Client: The target is a bacterial OB-fold domain-containing protein from Endozoicomonas, possibly just one domain of it, and the binder is a nanobody. Where do they meet?

Target: MKGLFFSGLCLLSLPAFSENYFPLPSPVASSEAHDYKKQSIDQVIEKSDDEELVRLSGQIIKKLKCSTYLFRDKTGEIQIQIEDDDIPQKGLLFGSPTIIKGEVTKNPSKPIVVEAEKIRYIF

Starting nanobody: QVQLVESGGGLVQPGGSLRLSCAASGFTFSSSSMSWVRQAPGEGFEWVSSIGSRGDSIDGDSAKGRFTTSRDDAKNTLYLQMSNLQPEDTGVYYCATNSREGEPGVLHSWGQGTQVTVSS

The predicted pose of the binder on its target:
């Protein structure tokens, strides 16, 4: 019954199939994969839709208010929201080259905000 | 048990110079990237510079032209040579090891810092 203990590839299963290079995953349907569109801040302000997924490259400059920070690149500045649970114990590192992946939020009469989902320092 | 111990801070007049040192132990220093970070009173952390294991450094805007980051792998020591110091450079200076995979705000280990005070 458990004679096949090794299947560490249970999910890969060793069928007696031929095989098995899987050079590509089936597409799976990895419906969970997200594509963030690379954009500058001015492009986000002028062209992005509400809920659009974007990738920004710039610097976090300062905290503006609870969960809201100023982010800057060569084309401008935009507000980003970073949830407290995503902030490390010592806080964010200002001035460092940073990539933000997040979702645009546009509300009438309010500044456009990017809600950060992933933050990565580049150094 | 990574340990990072900064030293070399002190009181200096505007225009002066200081050399900070960071003694490292508990990990393979020669293969690690290292950073300097500072915190002025009442402010958040500001990135000063980073240096890779091959000795290439990247400087923040506040450091360009005035500070030089270097490392001595034989002594497991990171250095920050600061020149033309101004009151705005006052703060606590920390050395830290970098994360290779980057998480928001994660530097793997930090020292306890050394105080630099620039005052007339």
């Amino acid at each position: 019954m458990k004679g096949l203990f090794f299947s560490g590839l249970c999910l890969l299963s060793l069928p007696a199939f031929s095989e098995n290079y899987f050079p590509l995953p089936s597409p799976v349907a990895s419906s969970e994969a997200h594509d963030y569109k690379k954009q500058s801040i001015d492009q986000v302000i002028e062209k992005s839709d509400d809920e659009e997924l974007v990738r920004l490259s710039g610097q976090i400059i300062k905290k503006l208010k609870c969960s809201t920070y100023l982010f800057r690149d060569k084309t401008g500045e935009i507000q980003i929201q970073i949830e407290d649970d995503d902030i490390p114990q010592k806080g964010l590192l200002f001035g460092s080259p940073t990539i933000i992946k997040g979702e645009v939020t546009k509300n009438p009469s309010k500044p456009i905000v990017v809600e950060a989902e992933k933050i990565r320092y580049i150094f | 048990q990574v340990q990072l111990v900064e030293s070399g801070g002190g009181l200096v007049q505007p225009g002066g110079s200081l050399r900070l040192s960071c003694a490292a132990s508990g990990f393979t220093f020669s293969s690690s990237s290292m950073s300097w970070v500072r915190q002025a009173p009442g402010e958040g952390f500001e990135w000063v510079s980073s240096i890779g294991s091959r000795g290439d450094s990247i400087d923040g805007d506040s450091a360009k032209g005035r500070f030089t980051t270097s490392r001595d792998d034989a002594k497991n020591t990171l250095y920050l040579q600061m020149s033309n110091l101004q009151p705005e450079d006052t703060g606590v200076y920390y050395c830290a090891t970098n994360s290779r995979e980057g998480e928001p705000g994660v530097l793997h280990s930090w020292g306890q810092g050394t105080q630099v005070t620039v005052s007339s």

Consultant: The site combines target loops E19 to L24 and P88 to P97, strand residues including K101 and K118 to Y121, and the terminal F123. Numbering is sequential along each chain, not by antibody convention. All structures and outcomes here are computed predictions, not measurements.

Initially, framework residues V37, F45, W47 and W110 cover the target's K90 to P97 stretch, while binder W47, S50, N98 and L107 surround target F123.

Client: What do E101D, P104N and G105Y do in CDR3?

Consultant: The calculation disfavors them, so the starting design stays the baseline. Binder P104 and G105 both graze target Y121. In a shifted pose, N104 grazes target R120 and Y105 rests on target F123. Position 101 has no stable partner either way.

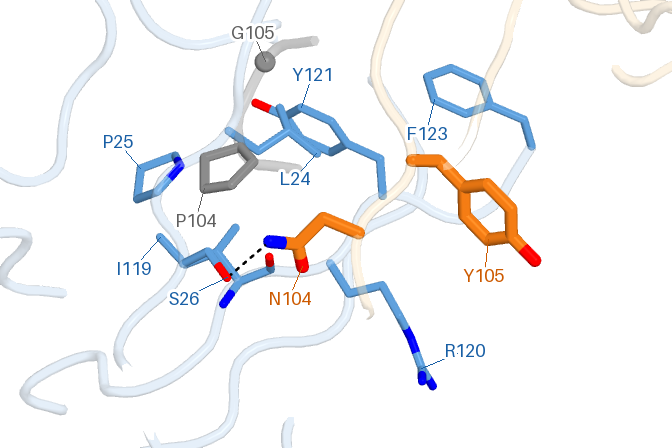
P104N and G105Y near target R120, Y121 and F123, with the old binder overlaid on the new pose, old side chains gray, new ones orange and target residues blue. Dashes in these pictures mark polar contacts in a single prediction; the discussion ignores those that don't recur across predictions.

Client: And D56E in CDR2, with N98S and R100G in CDR3?

Consultant: They are expected to hurt badly. No reliable pose emerges. Of the original three, only N98 steadily touches the target, at F123, so shortening it is a plausible cause.

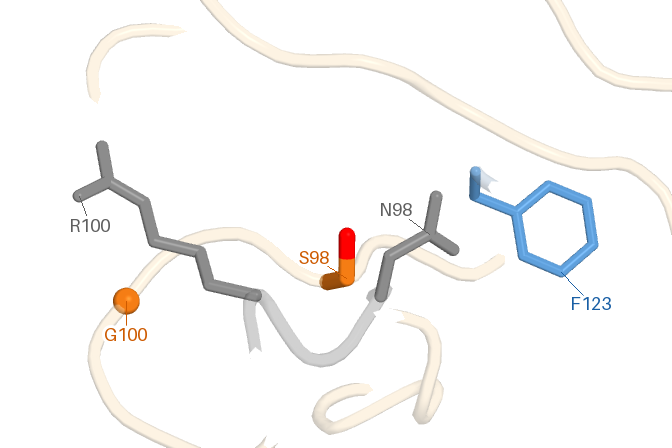
N98S and R100G with target F123.

Client: What about N98L, E103Y and P104V?

Consultant: This variant is predicted to bind far more weakly. It cannot be placed confidently. It alters N98's contact with target F123 and P104's slight one with target Y121, while E103 has none to lose.

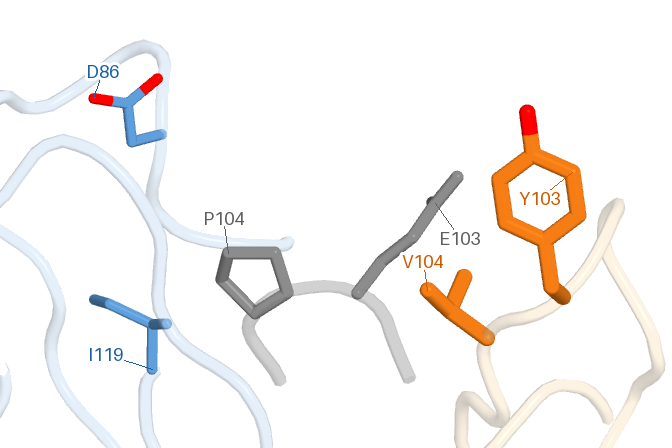
E103Y and P104V overlaid on the earlier pose, with target D86 and I119.

Client: How do I58Q and E101D fare?

Consultant: The modelled interface improves, and this becomes the baseline. In CDR2, I58 has no lasting contact, whereas Q58 lies against target F123. Position 101 remains free, so glutamine is the likelier contributor, though it is not tested alone.

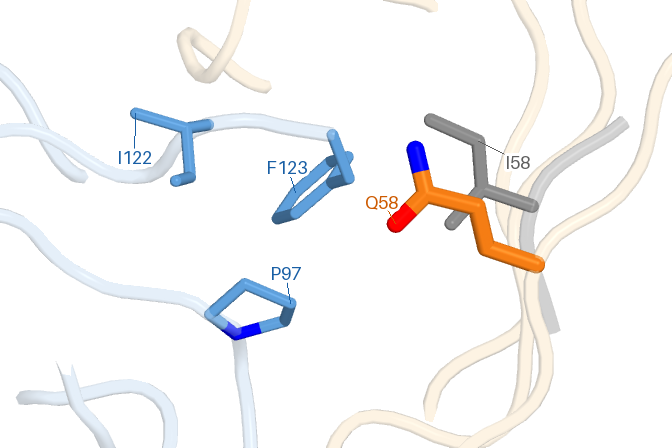
I58Q with target P97, I122 and F123.

Client: What about G102E, P104G and G105A?

Consultant: The calculation strongly favors them, and all three join the baseline. The pose shifts. Binder G105's backbone hydrogen bond to target F123 gives way to one from A105 to target Y121, and the alanine packs against F123. Position 104's light contacts move from target Y121 and F123 to R120 and Y121, while position 102 stays free.

Binder V106 leaves target Y21, but D101 and E103 gain salt bridges to target R120 and K101, respectively. Replacing rigid proline with glycine may let the loop reach this basic patch.

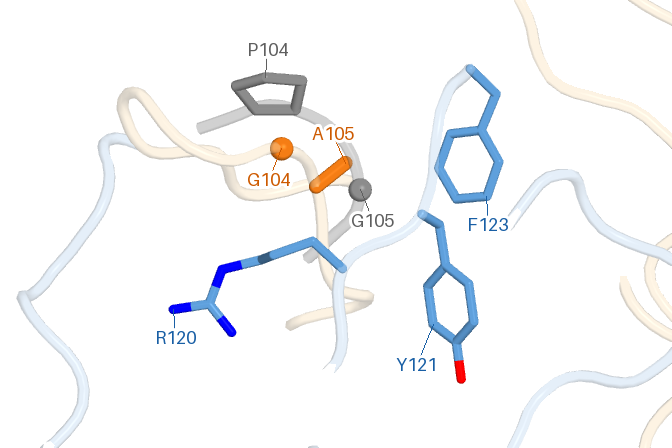
G105A and P104G near target R120, Y121 and F123, with the old binder overlaid on the new pose.

Client: And R100M with D101I?

Consultant: Predicted binding weakens. M100 loses arginine's hydrogen bond to the target F123 backbone, and I101 touches target R120 but cannot form aspartate's salt bridge. In the shifted pose, binder E102 gains a hydrogen bond to R120, but E103 loses its bridge to target K118. Lost charge pairing probably matters.

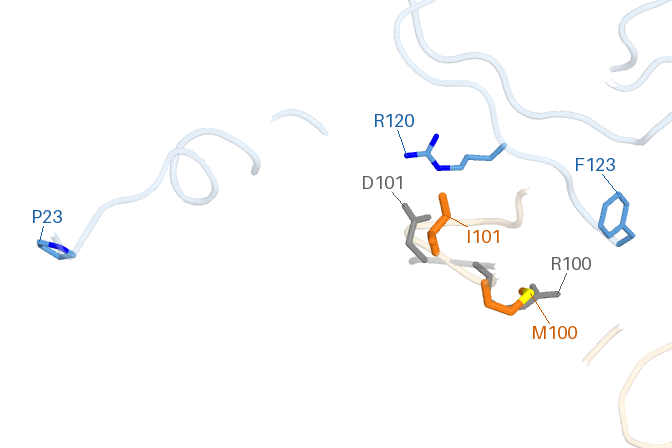
R100M and D101I with target P23, R120 and F123.

Client: What do S53T and E103D do?

Consultant: The prediction is essentially unchanged, so the baseline stays. CDR2 position 53 has no steady contact either way, and the shorter D103 keeps the salt bridges to target K101 and K118. Either acid seems to serve.

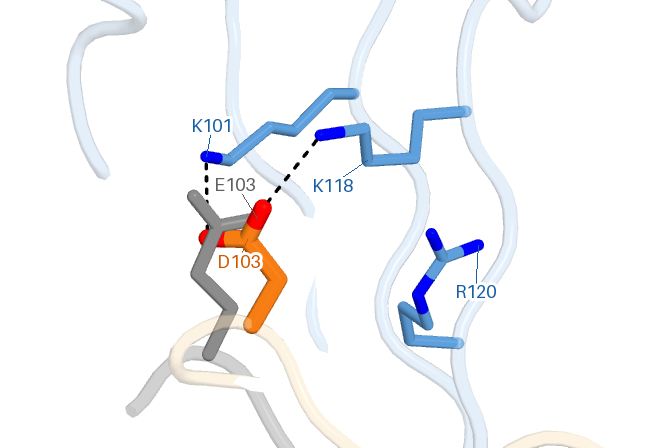
E103D with target K101, K118 and R120.

Client: How about F27N and S35A in CDR1, with L107P in CDR3?

Consultant: The modelled interface deteriorates sharply. Position 27 loses target Y21, and position 107 trades target L93 and F123 for Y121. Although A35 sits more firmly on F123 than serine does, binder W47, Q58 and A105 all lose that ring as the pose moves.

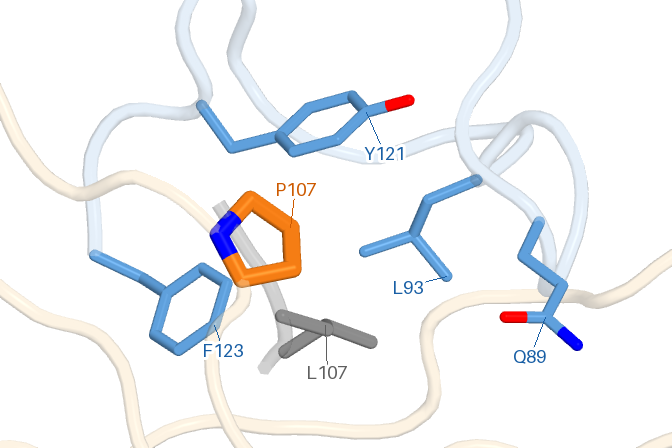
L107P with target Q89, L93, Y121 and F123.

Client: And F27K, S99Y and A105E?

Consultant: They are heavily disfavored by the calculation. The pose changes and no new residue holds a contact. Gone are F27's packing on target Y21, S99's light touch on target Y21 to P23, and A105's hold on target Y121 and F123. Charges may suit these aromatic surfaces poorly.

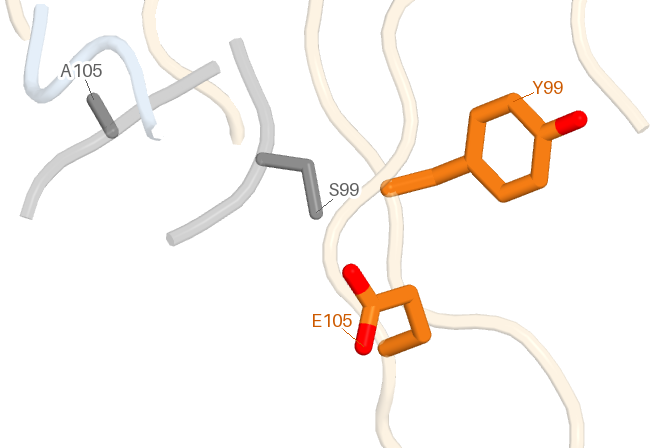
A105E and S99Y, with the old binder overlaid on the new pose and no target residue close enough to draw.

Client: What about T28I, Q58Y and L107N?

Consultant: Much weaker binding is predicted. Y58 still meets target F123, but position 28 loses its brush with target Y21, and polar N107 lacks leucine's packing on target L93 and F123. The binder shifts, breaking salt bridges to target R120 and K101.

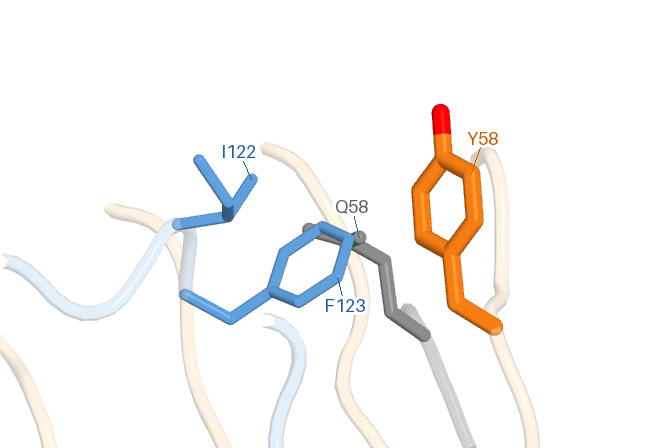
Q58Y with target I122 and F123.

Client: How do G26M and N98T fare?

Consultant: The calculation strongly disfavors them. CDR1 position 26 stays unengaged, while T98 only skims target F123, where asparagine packs. Binder Y94 and D101 gain packing in the altered pose, but W47 loses target F94, S96 and P97. N98 may help seat the framework.

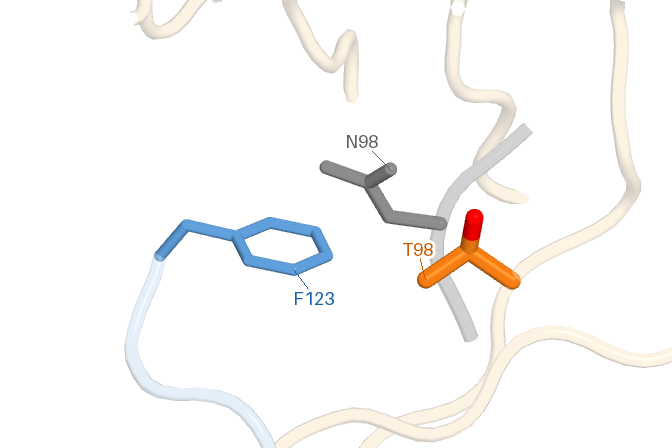
N98T with target F123.

Client: And F27L, T28D and E103F?

Consultant: These mutations are expected to hurt greatly. Both CDR1 positions lose target Y21. Uncharged F103 gives up the bridges to target K101 and K118 and merely grazes R120. The pose moves, also separating binder D101 from its salt-bridge partner.

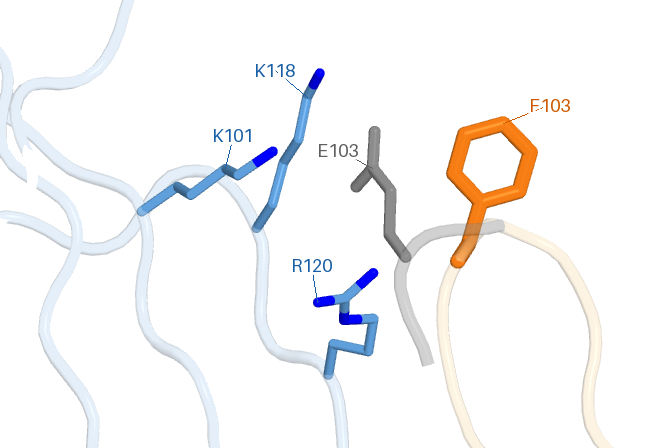
E103F with target K101, K118 and R120.

Client: What do N98P, R100L and A105S do?

Consultant: Predicted binding falls steeply. All three original residues touch target F123, and A105 also bonds to target Y121. Without a dependable pose for the variant, contacts cannot identify the cause.

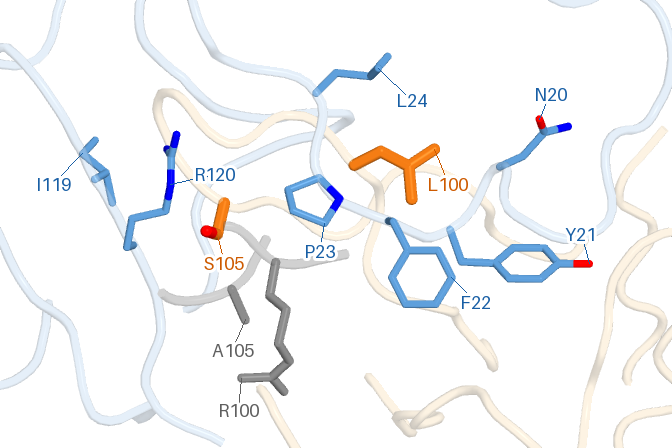
R100L and A105S overlaid on the earlier pose, with target N20 to L24, I119 and R120.

Client: What about G26E, R100Y and E103D?

Consultant: This variant is predicted to bind more tightly and becomes the baseline. Y100 keeps the hydrogen bond to the target F123 backbone, adding packing and a backbone hydrogen bond with target Y21. D103 retains both lysine bridges, binder D101 gains one to target K118, and both pack on target R120. Position 26 remains free. Since E103D looks neutral alongside S53T, tyrosine is a plausible contributor, though not isolated.

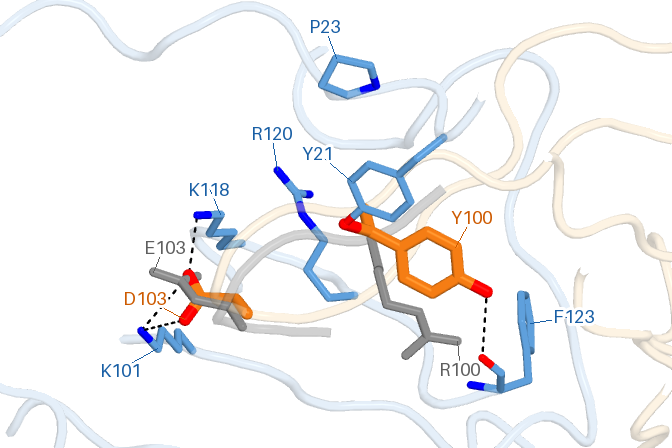
E103D and R100Y with target Y21, K101, K118, R120 and F123.

Client: And F27R, D103S and L107P?

Consultant: The modelled interface deteriorates severely. R27 loses phenylalanine's contact, now with target F22. Neutral S103 forfeits both bridges and only skims target I119 to Y121, while binder D101 loses contacts as the pose shifts. P107 keeps target L93 and F123, so the damage may lie elsewhere.

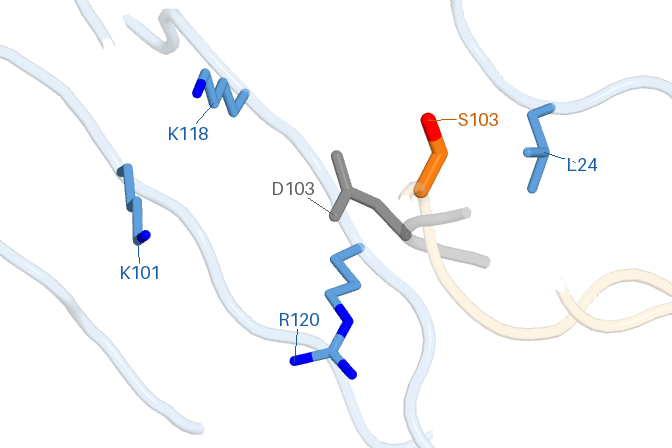
D103S with target L24, K101, K118 and R120.

Client: How about Y100A, D101G and L107P?

Consultant: They are expected to hurt substantially. No trustworthy pose results. The mutations remove the ring against target Y21, the acid pairing with target K118 and R120, and the leucine on target L93 and F123. Any of these losses could contribute.

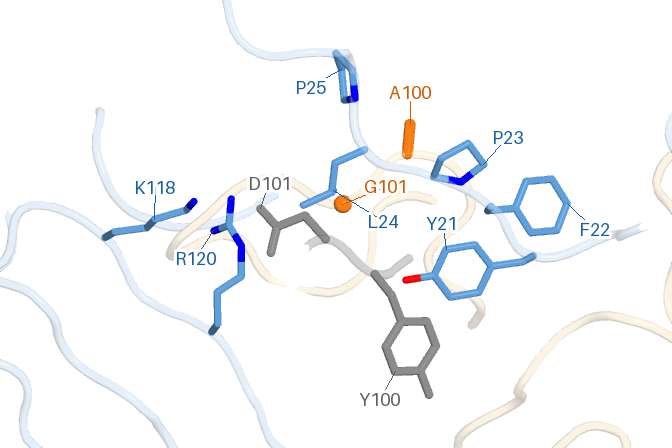
D101G and Y100A overlaid on the earlier pose, with target Y21, L24, K118 and R120.

Client: Which design comes out best?

Consultant: The one carrying G26E, I58Q, R100Y, E101D, G102E, E103D, P104G and G105A, which the calculation favors far above the start.

Its sequence: QVQLVESGGGLVQPGGSLRLSCAASEFTFSSSSMSWVRQAPGEGFEWVSSIGSRGDSQDGDSAKGRFTTSRDDAKNTLYLQMSNLQPEDTGVYYCATNSYDEDGAVLHSWGQGTQVTVSS

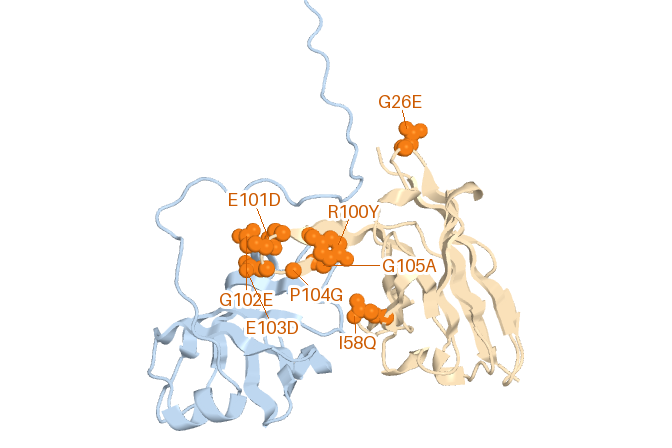
The whole final complex, with the target pale blue, the binder pale orange and side chains that differ from the start as orange spheres.

Client: So what does this target want from a binder?

Consultant: The predictions favor enclosing target F123 with binder W47, S50, Q58, N98, a small A105 and a hydrophobic L107. Aromatic F45 and W47 cover the neighboring target loop and pair backbones with its F94. Acids at binder positions 101 and 103 suit target K101, K118 and R120, perhaps helped by a flexible G104, while aromatics at 27 and 100 meet target F22 and Y21.

The predictions argue against neutralizing those acids or replacing binder F27, N98 or L107. Every variant doing so is disfavored, though each carries several mutations, so the individual roles remain inferences.